# Side-chain recognition between an antibody Fv and a phospholipase

The target was a phospholipase from Bacillaceae.

Target sequence: MPRKRKDRRIRRPGFCVFPGYRYCGPGCSGPGEPINAVDAACRAHDECYRIKKDYCACDRAFLKRLKKLQTPETQEGRHAHTLYQYMKVQKTFTCF

Starting Fv, numbered sequentially along each chain: VH: DVQLVESGGGLVQPGGSRKLSCAASGFTPGFYFDHWVRQAPEKGLEWVAYIPSTTGRAYYADTVKGRFTISRDNPKNTLFLQMTSLRSEDTAMYYCARLPFDPETGFLSDYVWGAGTTVTVSS VL: DIQLTQSPASLAVSLGQRVTISCRASESVLKDGNNYLQWYQQKPGQPPKLLIYAASKLASGVPARFSGSGSGTDFSLNIHPVEEDDIAMYFCQQLAKPPLTFGGGTKLEIK

Co-folded model of the target and the binder:
Amino acid sequence: MPRKRKDRRIRRPGFCVFPGYRYCGPGCSGPGEPINAVDAACRAHDECYRIKKDYCACDRAFLKRLKKLQTPETQEGRHAHTLYQYMKVQKTFTCF
Amino acid sequence: DVQLVESGGGLVQPGGSRKLSCAASGFTPGFYFDHWVRQAPEKGLEWVAYIPSTTGRAYYADTVKGRFTISRDNPKNTLFLQMTSLRSEDTAMYYCARLPFDPETGFLSDYVWGAGTTVTVSS
Amino acid sequence: DIQLTQSPASLAVSLGQRVTISCRASESVLKDGNNYLQWYQQKPGQPPKLLIYAASKLASGVPARFSGSGSGTDFSLNIHPVEEDDIAMYFCQQLAKPPLTFGGGTKLEIK
């Protein structure tokens, strides 16, 4: 066997909070390019947490990006809204 | 039907360790906040630890900080509480609780609790 | 830390009467227009059950005879009419900031 296991088709849709996303959620860390602007915002937030120790600043920046992406008109915009509302609660903990 | 089931409790000596598990089933994929809450015999509720379902960090009560670690195994939909340096004051029923997030209200609308698992710290 | 003071610590009432339980926070739990205050019912030998979230919103499956009110630092849980099934401990909890503290509880009994 390619020593390898036949794991080249590993996808982790069950770890991501939205179907098809690659960076939104714990254990949702790629690979590949973000599928949309919301997914790109998630990747940037993940990287902010990895690099900086100021989680409050990371959450505030994430909320700012998500706020601009919200719209009822598209699925991406509705995903942005859902994540925005959730992150407002999380920010209360990181920025208290 | 959503369900949380705790396990891993029991009798342990002071200074010992225990790892509690909380298996979640029946939940749709989504946003939630997972907690451990404890209740000493005939006493009130004490929040112990919290972890969000997104990328975020865990939070701990001062009484357990440095001794307990909350974690999650997302493929198995299981929450853990690793307890070390146990003291008699840690004797309690330990509940896991999951708070599914309702994005329509922007609020934490349904709180599901397990039945609990008892940890007794005694010589 | 935000301390929550519940009153009364216990009370006994007749069936059909109105009960009001107070929860006072040492600092505001109002953040971004939302009150991060919840109410729970706990019967002996059972885990807590959510009654009210966001100070005033009724949790799924909870009878309309339960209601919550208040904002900022002063909150109330109201039960009317009281039924025998309501014999329990009642707790408030704040979710505004860690530690996510609970009130000391209120024991409700039927005369």

All structures and outcomes here were predicted rather than measured, and real binding may differ.

## Candidate 1

Checked in silico, heavy Gly30Pro, Arg57Gln and Gly106His looked like an upgrade. Heavy Pro30 met target Phe15 and Val17, where glycine had no steady contact, and heavy His106 settled against target Gln85. Heavy Gln57 kept arginine's contact with target Tyr55. Added surface and stiffer loops may have outweighed lost hydrogen bonds nearby. This candidate became the parent.

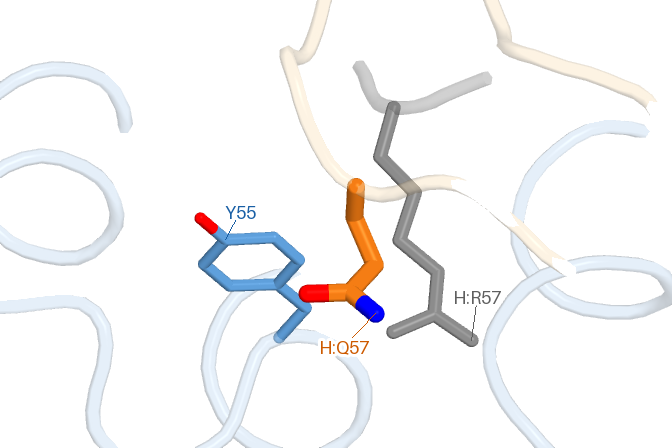
Heavy Arg57Gln beside target Tyr55, with the old side chain gray, the new one orange and the target blue. Each close-up shows one of several predicted models, with close polar atoms joined by dashes; some don't hold up in repeat predictions, and the text doesn't count them.

## Candidate 2

Heavy Phe101Met with Leu108Tyr: a worse predicted binder. In the parent, heavy Phe101 lay against target Gln85, Tyr86 and Val89, and heavy Leu108 also touched that valine. Flexible methionine or bulkier tyrosine may have fitted this helix less well, but no reliable pose emerged to show it. The parent stood.

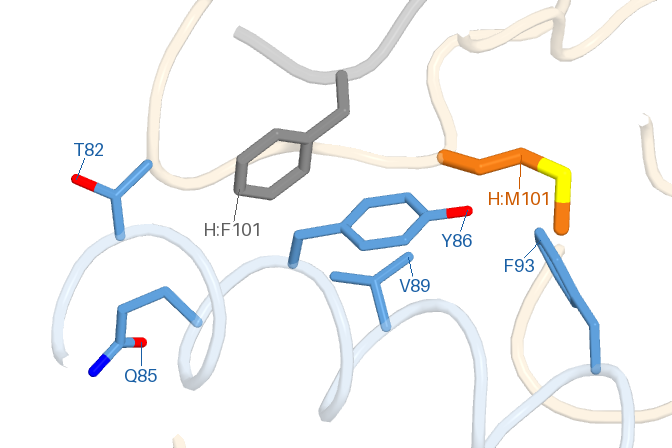
Heavy Phe101Met, overlaid on the parent's pose, near target Gln85, Tyr86 and Val89.

## Candidate 3

Heavy Phe33Leu with light Leu100Ile probably impaired binding severely, according to the model. Heavy Phe33 had spanned target Tyr86, Val89, Gln90 and Phe93, whereas light Leu100 only grazed target Phe93. Losing the ring seemed the likelier cause, although the Fv could not be placed with confidence. Neither change was kept.

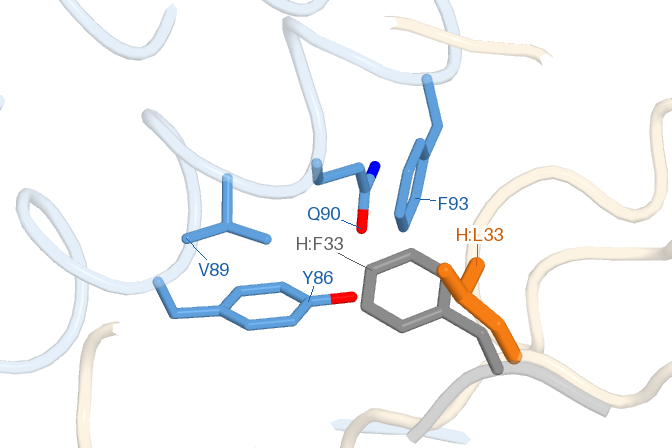
Heavy Phe33Leu, overlaid on the parent's pose, among target Tyr86, Val89, Gln90 and Phe93.

## Candidate 4

Modeling suggested that, with heavy Phe33Leu and light Pro98Thr, the binder lost affinity. Heavy Leu33 retained only target Phe93 from the ring's former partners, suggesting that it was too small for the site. Light Thr98 touched target Phe96 as proline had. The pair was dropped.

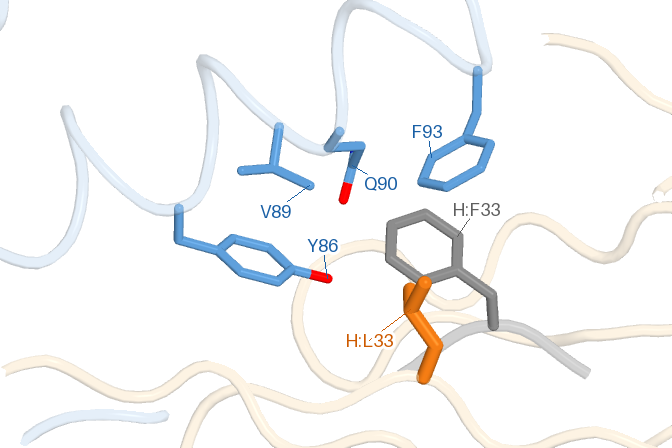
Heavy Phe33Leu with target Tyr86, Val89, Gln90 and Phe93.

## Candidate 5

Predicted affinity for heavy Phe33Asp with light Pro98Ile was compromised. Heavy Asp33 hydrogen-bonded to target Tyr86 but gave up Val89, Gln90 and Phe93. Light residue 98 shifted from target Phe96 to Phe93, adding a backbone hydrogen bond. These gains apparently could not offset a charge in largely nonpolar surroundings, and the parent remained.

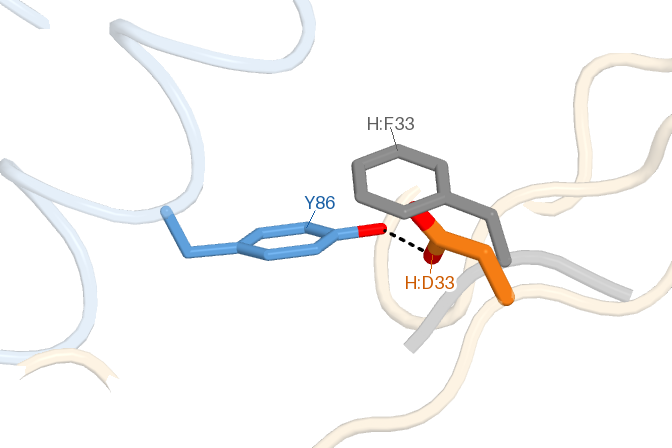
Heavy Phe33Asp beside target Tyr86, with the parent overlaid on the new pose.

## Candidate 6

In silico, heavy Phe31Thr with Tyr59Ile looked like a major downgrade. Heavy Phe31 had nestled among target Val17, Leu83 and Tyr86, and heavy Tyr59 against target Thr94 and Phe96. Smaller, branched side chains perhaps could not replace those rings, though the new pose was uncertain. Both changes were discarded.

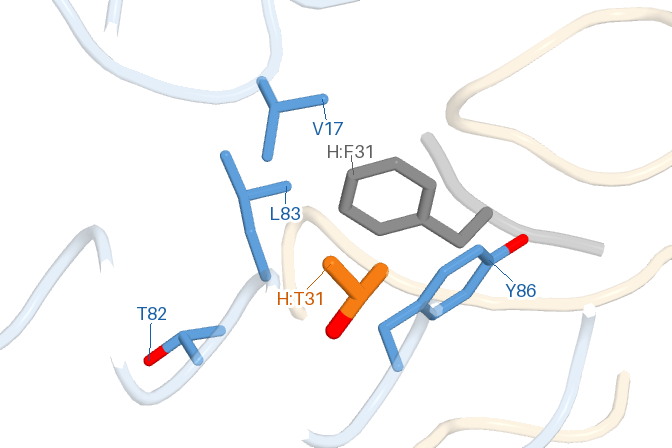
Heavy Phe31Thr with target Val17, Thr82, Leu83 and Tyr86.

## Candidate 7

Heavy Gly56Asn with light Pro98Leu: a better predicted binder. Heavy Asn56 reached target Pro26, where glycine had lacked a steady partner. Light Leu98 exchanged target Phe96 for Phe93, a plausible hydrophobic match. Hydrogen bonds to target Tyr86 and Gln90 passed from heavy Thr54 to the heavy Tyr32 backbone and heavy Tyr50, respectively. Both changes were carried forward.

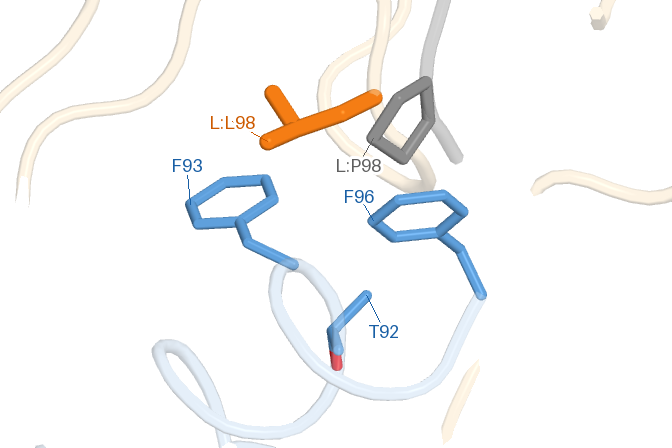
Light Pro98Leu with target Thr92, Phe93 and Phe96.

## Candidate 8

Heavy Phe33Trp with light Lys97Arg probably improved binding, by the model's account. Heavy Trp33 kept phenylalanine's packing against target Tyr86, Val89 and Phe93, extended it to Gln90, and hydrogen-bonded to Tyr86 and Gln90. An indole, broad but with a polar NH, seemed to suit this mixed surface. Light Arg97 preserved the contact with target Phe96 and may also have contributed. Both entered the parent.

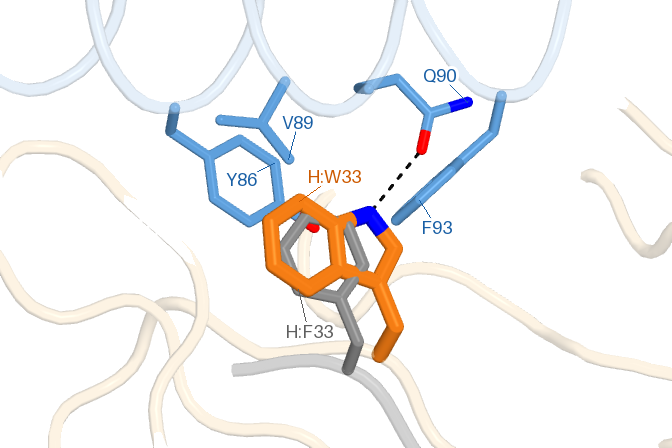
Heavy Phe33Trp with target Tyr86, Val89, Gln90 and Phe93.

## Candidate 9

With heavy Ser53Asn, heavy Leu108Ile and light Tyr36Trp, modeling suggested a loss of affinity. Light Trp36 added target Val89 to its contact with Thr92, while heavy Ile108 largely withdrew from that valine, so packing may simply have been traded. Heavy Asn53 kept the backbone bond to target Tyr86, but heavy Pro30 lost target Val17 and light Lys31 lost target Thr92. The parent was retained.

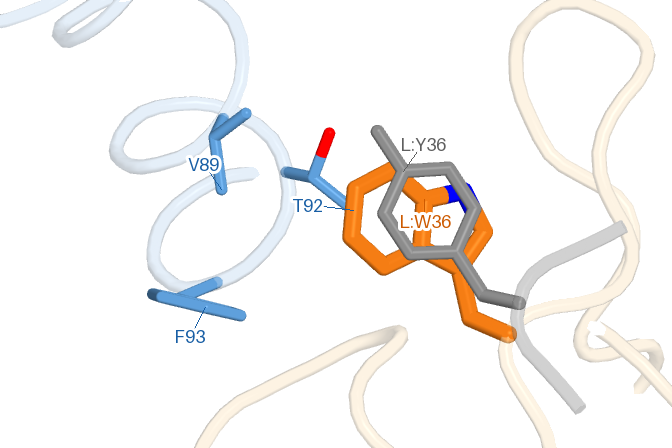
Light Tyr36Trp with target Val89, Thr92 and Phe93.

## Candidate 10

Computed affinity for heavy Trp33Val, Tyr50Val and Ser53Val was badly compromised. Heavy Val33 and Val50 touched only target Phe93, and all three positions lost their hydrogen bonds to target Tyr86 or Gln90. Valine presumably lacked the reach and polar groups of the aromatic residues. None was kept.

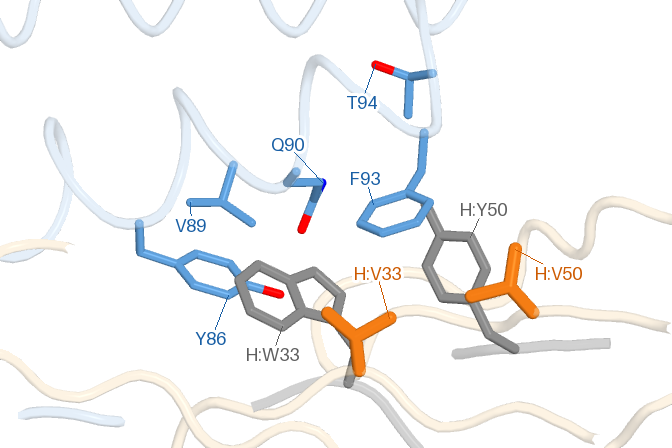
Heavy Trp33Val and Tyr50Val with target Tyr86, Gln90 and Phe93.

## Candidate 11

Checked in silico, heavy Pro30Lys, Tyr50Glu and Pro52Ala looked like a steep downgrade. Heavy Pro30 had touched target Val17, while heavy Tyr50 and Pro52 both engaged target Gln90. New charges and looser loops were possible causes, unresolved without a dependable pose. The parent stood.

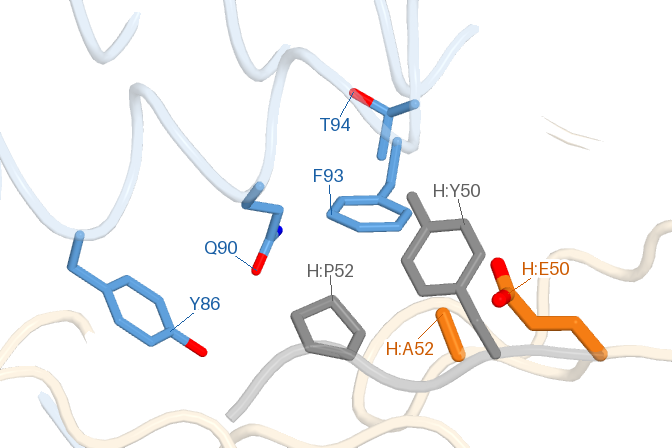
Heavy Tyr50Glu and Pro52Ala with target Tyr86, Gln90 and Phe93.

## Candidate 12

Heavy Ser53Gln with light Ala96Leu: a far worse predicted binder. Heavy Gln53 kept the backbone bond to target Tyr86, and light Leu96 pressed against target Thr92, which alanine had only brushed. However, light Tyr36, heavy Trp33 and heavy Leu108 lost packing against target Thr92, Gln90 and Val89, respectively. The added bulk may have unsettled the interface, and both changes were dropped.

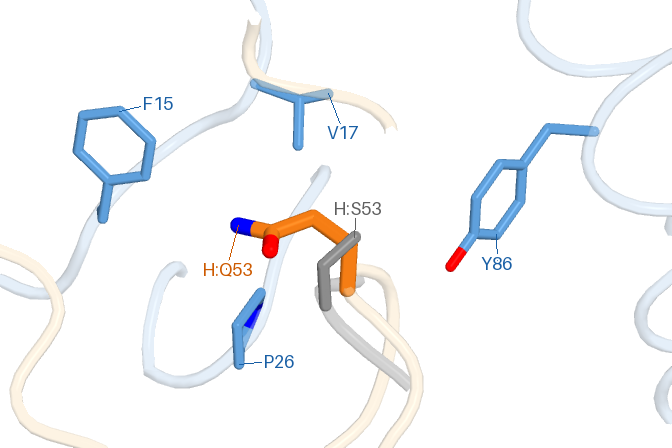
Heavy Ser53Gln with target Phe15, Val17, Pro26 and Tyr86.

## Candidate 13

Heavy Leu108Pro with light Tyr36Phe probably improved binding, as modeled. Heavy residue 108 still rested on target Val89, and light residue 36 on target Thr92, so the contacts did not explain the gain. A stiffer CDR-H3 or removal of an unneeded hydroxyl might have helped. This candidate became the parent.

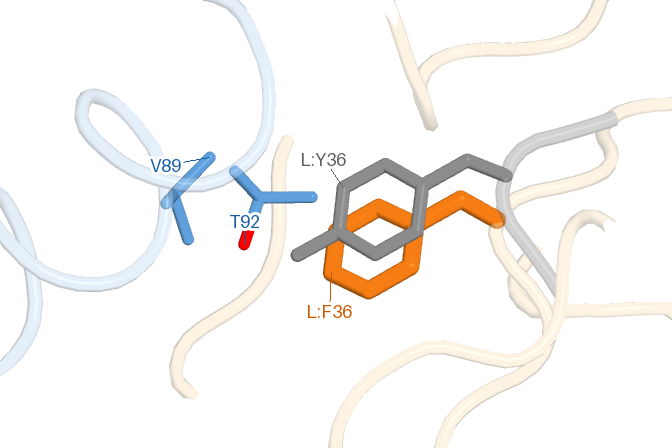
Light Tyr36Phe with target Val89 and Thr92.

## Candidate 14

Modeling suggested that heavy Tyr50Leu with Tyr59Asn cost the binder affinity. Heavy Leu50 kept target Phe93 but lost both packing and hydrogen bonding to Gln90. Heavy Asn59 no longer reached target Thr94. A new salt bridge from light Asp32 to target Lys91 apparently did not compensate, and the parent remained.

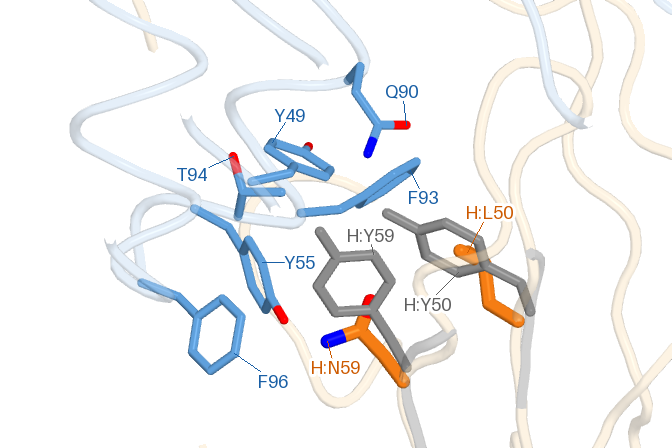
Heavy Tyr50Leu and Tyr59Asn with target Gln90, Phe93 and Thr94.

## Candidate 15

Predicted affinity for heavy Trp33Phe with Pro52Asp was severely compromised. Heavy Phe33 preserved tryptophan's packing partners but not its hydrogen bonds. Heavy Asp52 bonded to target Gln90, which proline had merely skimmed. Because phenylalanine had served in earlier parents, burying a carboxylate or losing proline's rigidity may have added to the penalty. Neither change was adopted.

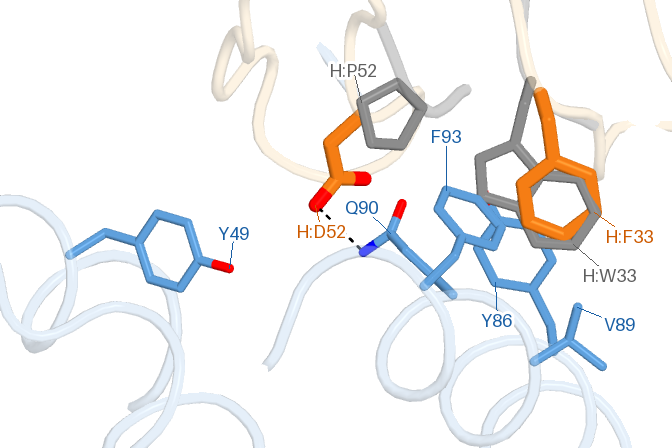
Heavy Trp33Phe and Pro52Asp with target Tyr86, Gln90 and Phe93.

## Candidate 16

In silico, heavy Phe31Gly with Tyr50Glu looked like a large downgrade. Heavy Gly31 abandoned target Val17, Phe18, Thr82 and Leu83 and scarcely reached Tyr86. Heavy Glu50 retained target Phe93 but lost Gln90. Either the uncovered hydrophobic patch or the missing hydrogen bond could have mattered. The pair was discarded.

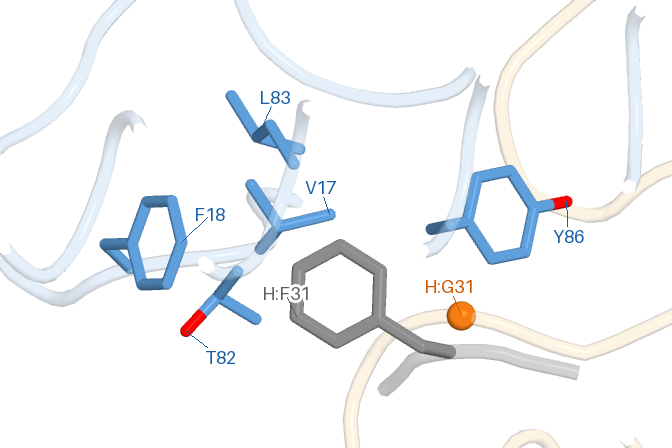
Heavy Phe31Gly with target Val17, Phe18, Thr82, Leu83 and Tyr86.

## Candidate 17

Heavy Phe101Pro with light Phe36Ile: a much worse predicted binder. The heavy ring had covered target Gln85, Tyr86 and Val89, and the light ring target Thr92. Lost aromatic surface or a distorted CDR-H3 might have been responsible, but the pose was too uncertain to tell. The parent was retained.

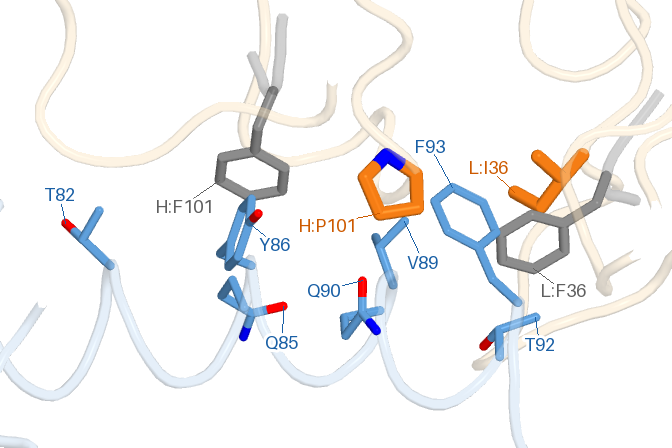
Heavy Phe101Pro and light Phe36Ile, overlaid on the parent's pose, near target Gln85, Tyr86, Val89 and Thr92.

## What the predictions favored

Candidate 13 was the best overall, with a confidently modeled interface and far better predicted binding than the starting Fv. It carried heavy Gly30Pro, Phe33Trp, Gly56Asn, Arg57Gln, Gly106His and Leu108Pro, with light Tyr36Phe, Lys97Arg and Pro98Leu.

Final sequence: VH: DVQLVESGGGLVQPGGSRKLSCAASGFTPPFYWDHWVRQAPEKGLEWVAYIPSTTNQAYYADTVKGRFTISRDNPKNTLFLQMTSLRSEDTAMYYCARLPFDPETHFPSDYVWGAGTTVTVSS VL: DIQLTQSPASLAVSLGQRVTISCRASESVLKDGNNFLQWYQQKPGQPPKLLIYAASKLASGVPARFSGSGSGTDFSLNIHPVEEDDIAMYFCQQLARLPLTFGGGTKLEIK

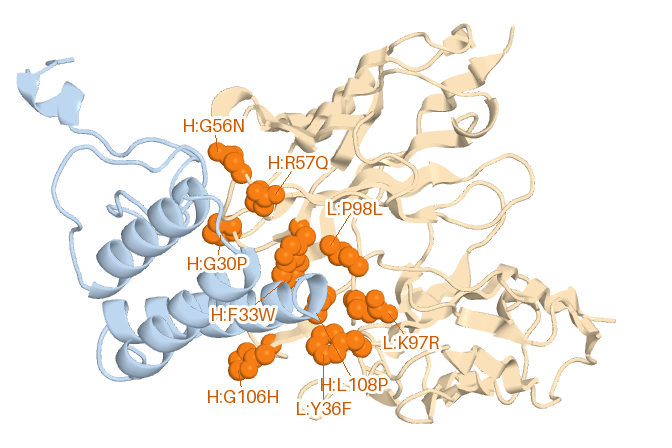
The final complex, with the target pale blue, the binder pale orange and side chains that differ from the start as orange spheres.

The predictions favored aromatic coverage of the target helix from Thr82 to Phe93. Heavy Phe31 bridged this helix to target Val17 and Phe18, while heavy Phe101 covered target Gln85, Tyr86 and Val89. Near target Gln90, the preferred rings also formed hydrogen bonds: tryptophan at heavy 33 and tyrosine at heavy 50. Around this core, the favored designs placed nonpolar heavy Pro30, heavy Pro108, light Phe36 and light Leu98 against target Val17, Val89, Thr92 and Phe93, respectively.

Because changes always came in groups, individual preferences remained inferences. The predictions disfavored candidates that shrank the central rings, placed acids at heavy 33, 50 or 52, or enlarged heavy Ser53, even when new contacts formed elsewhere.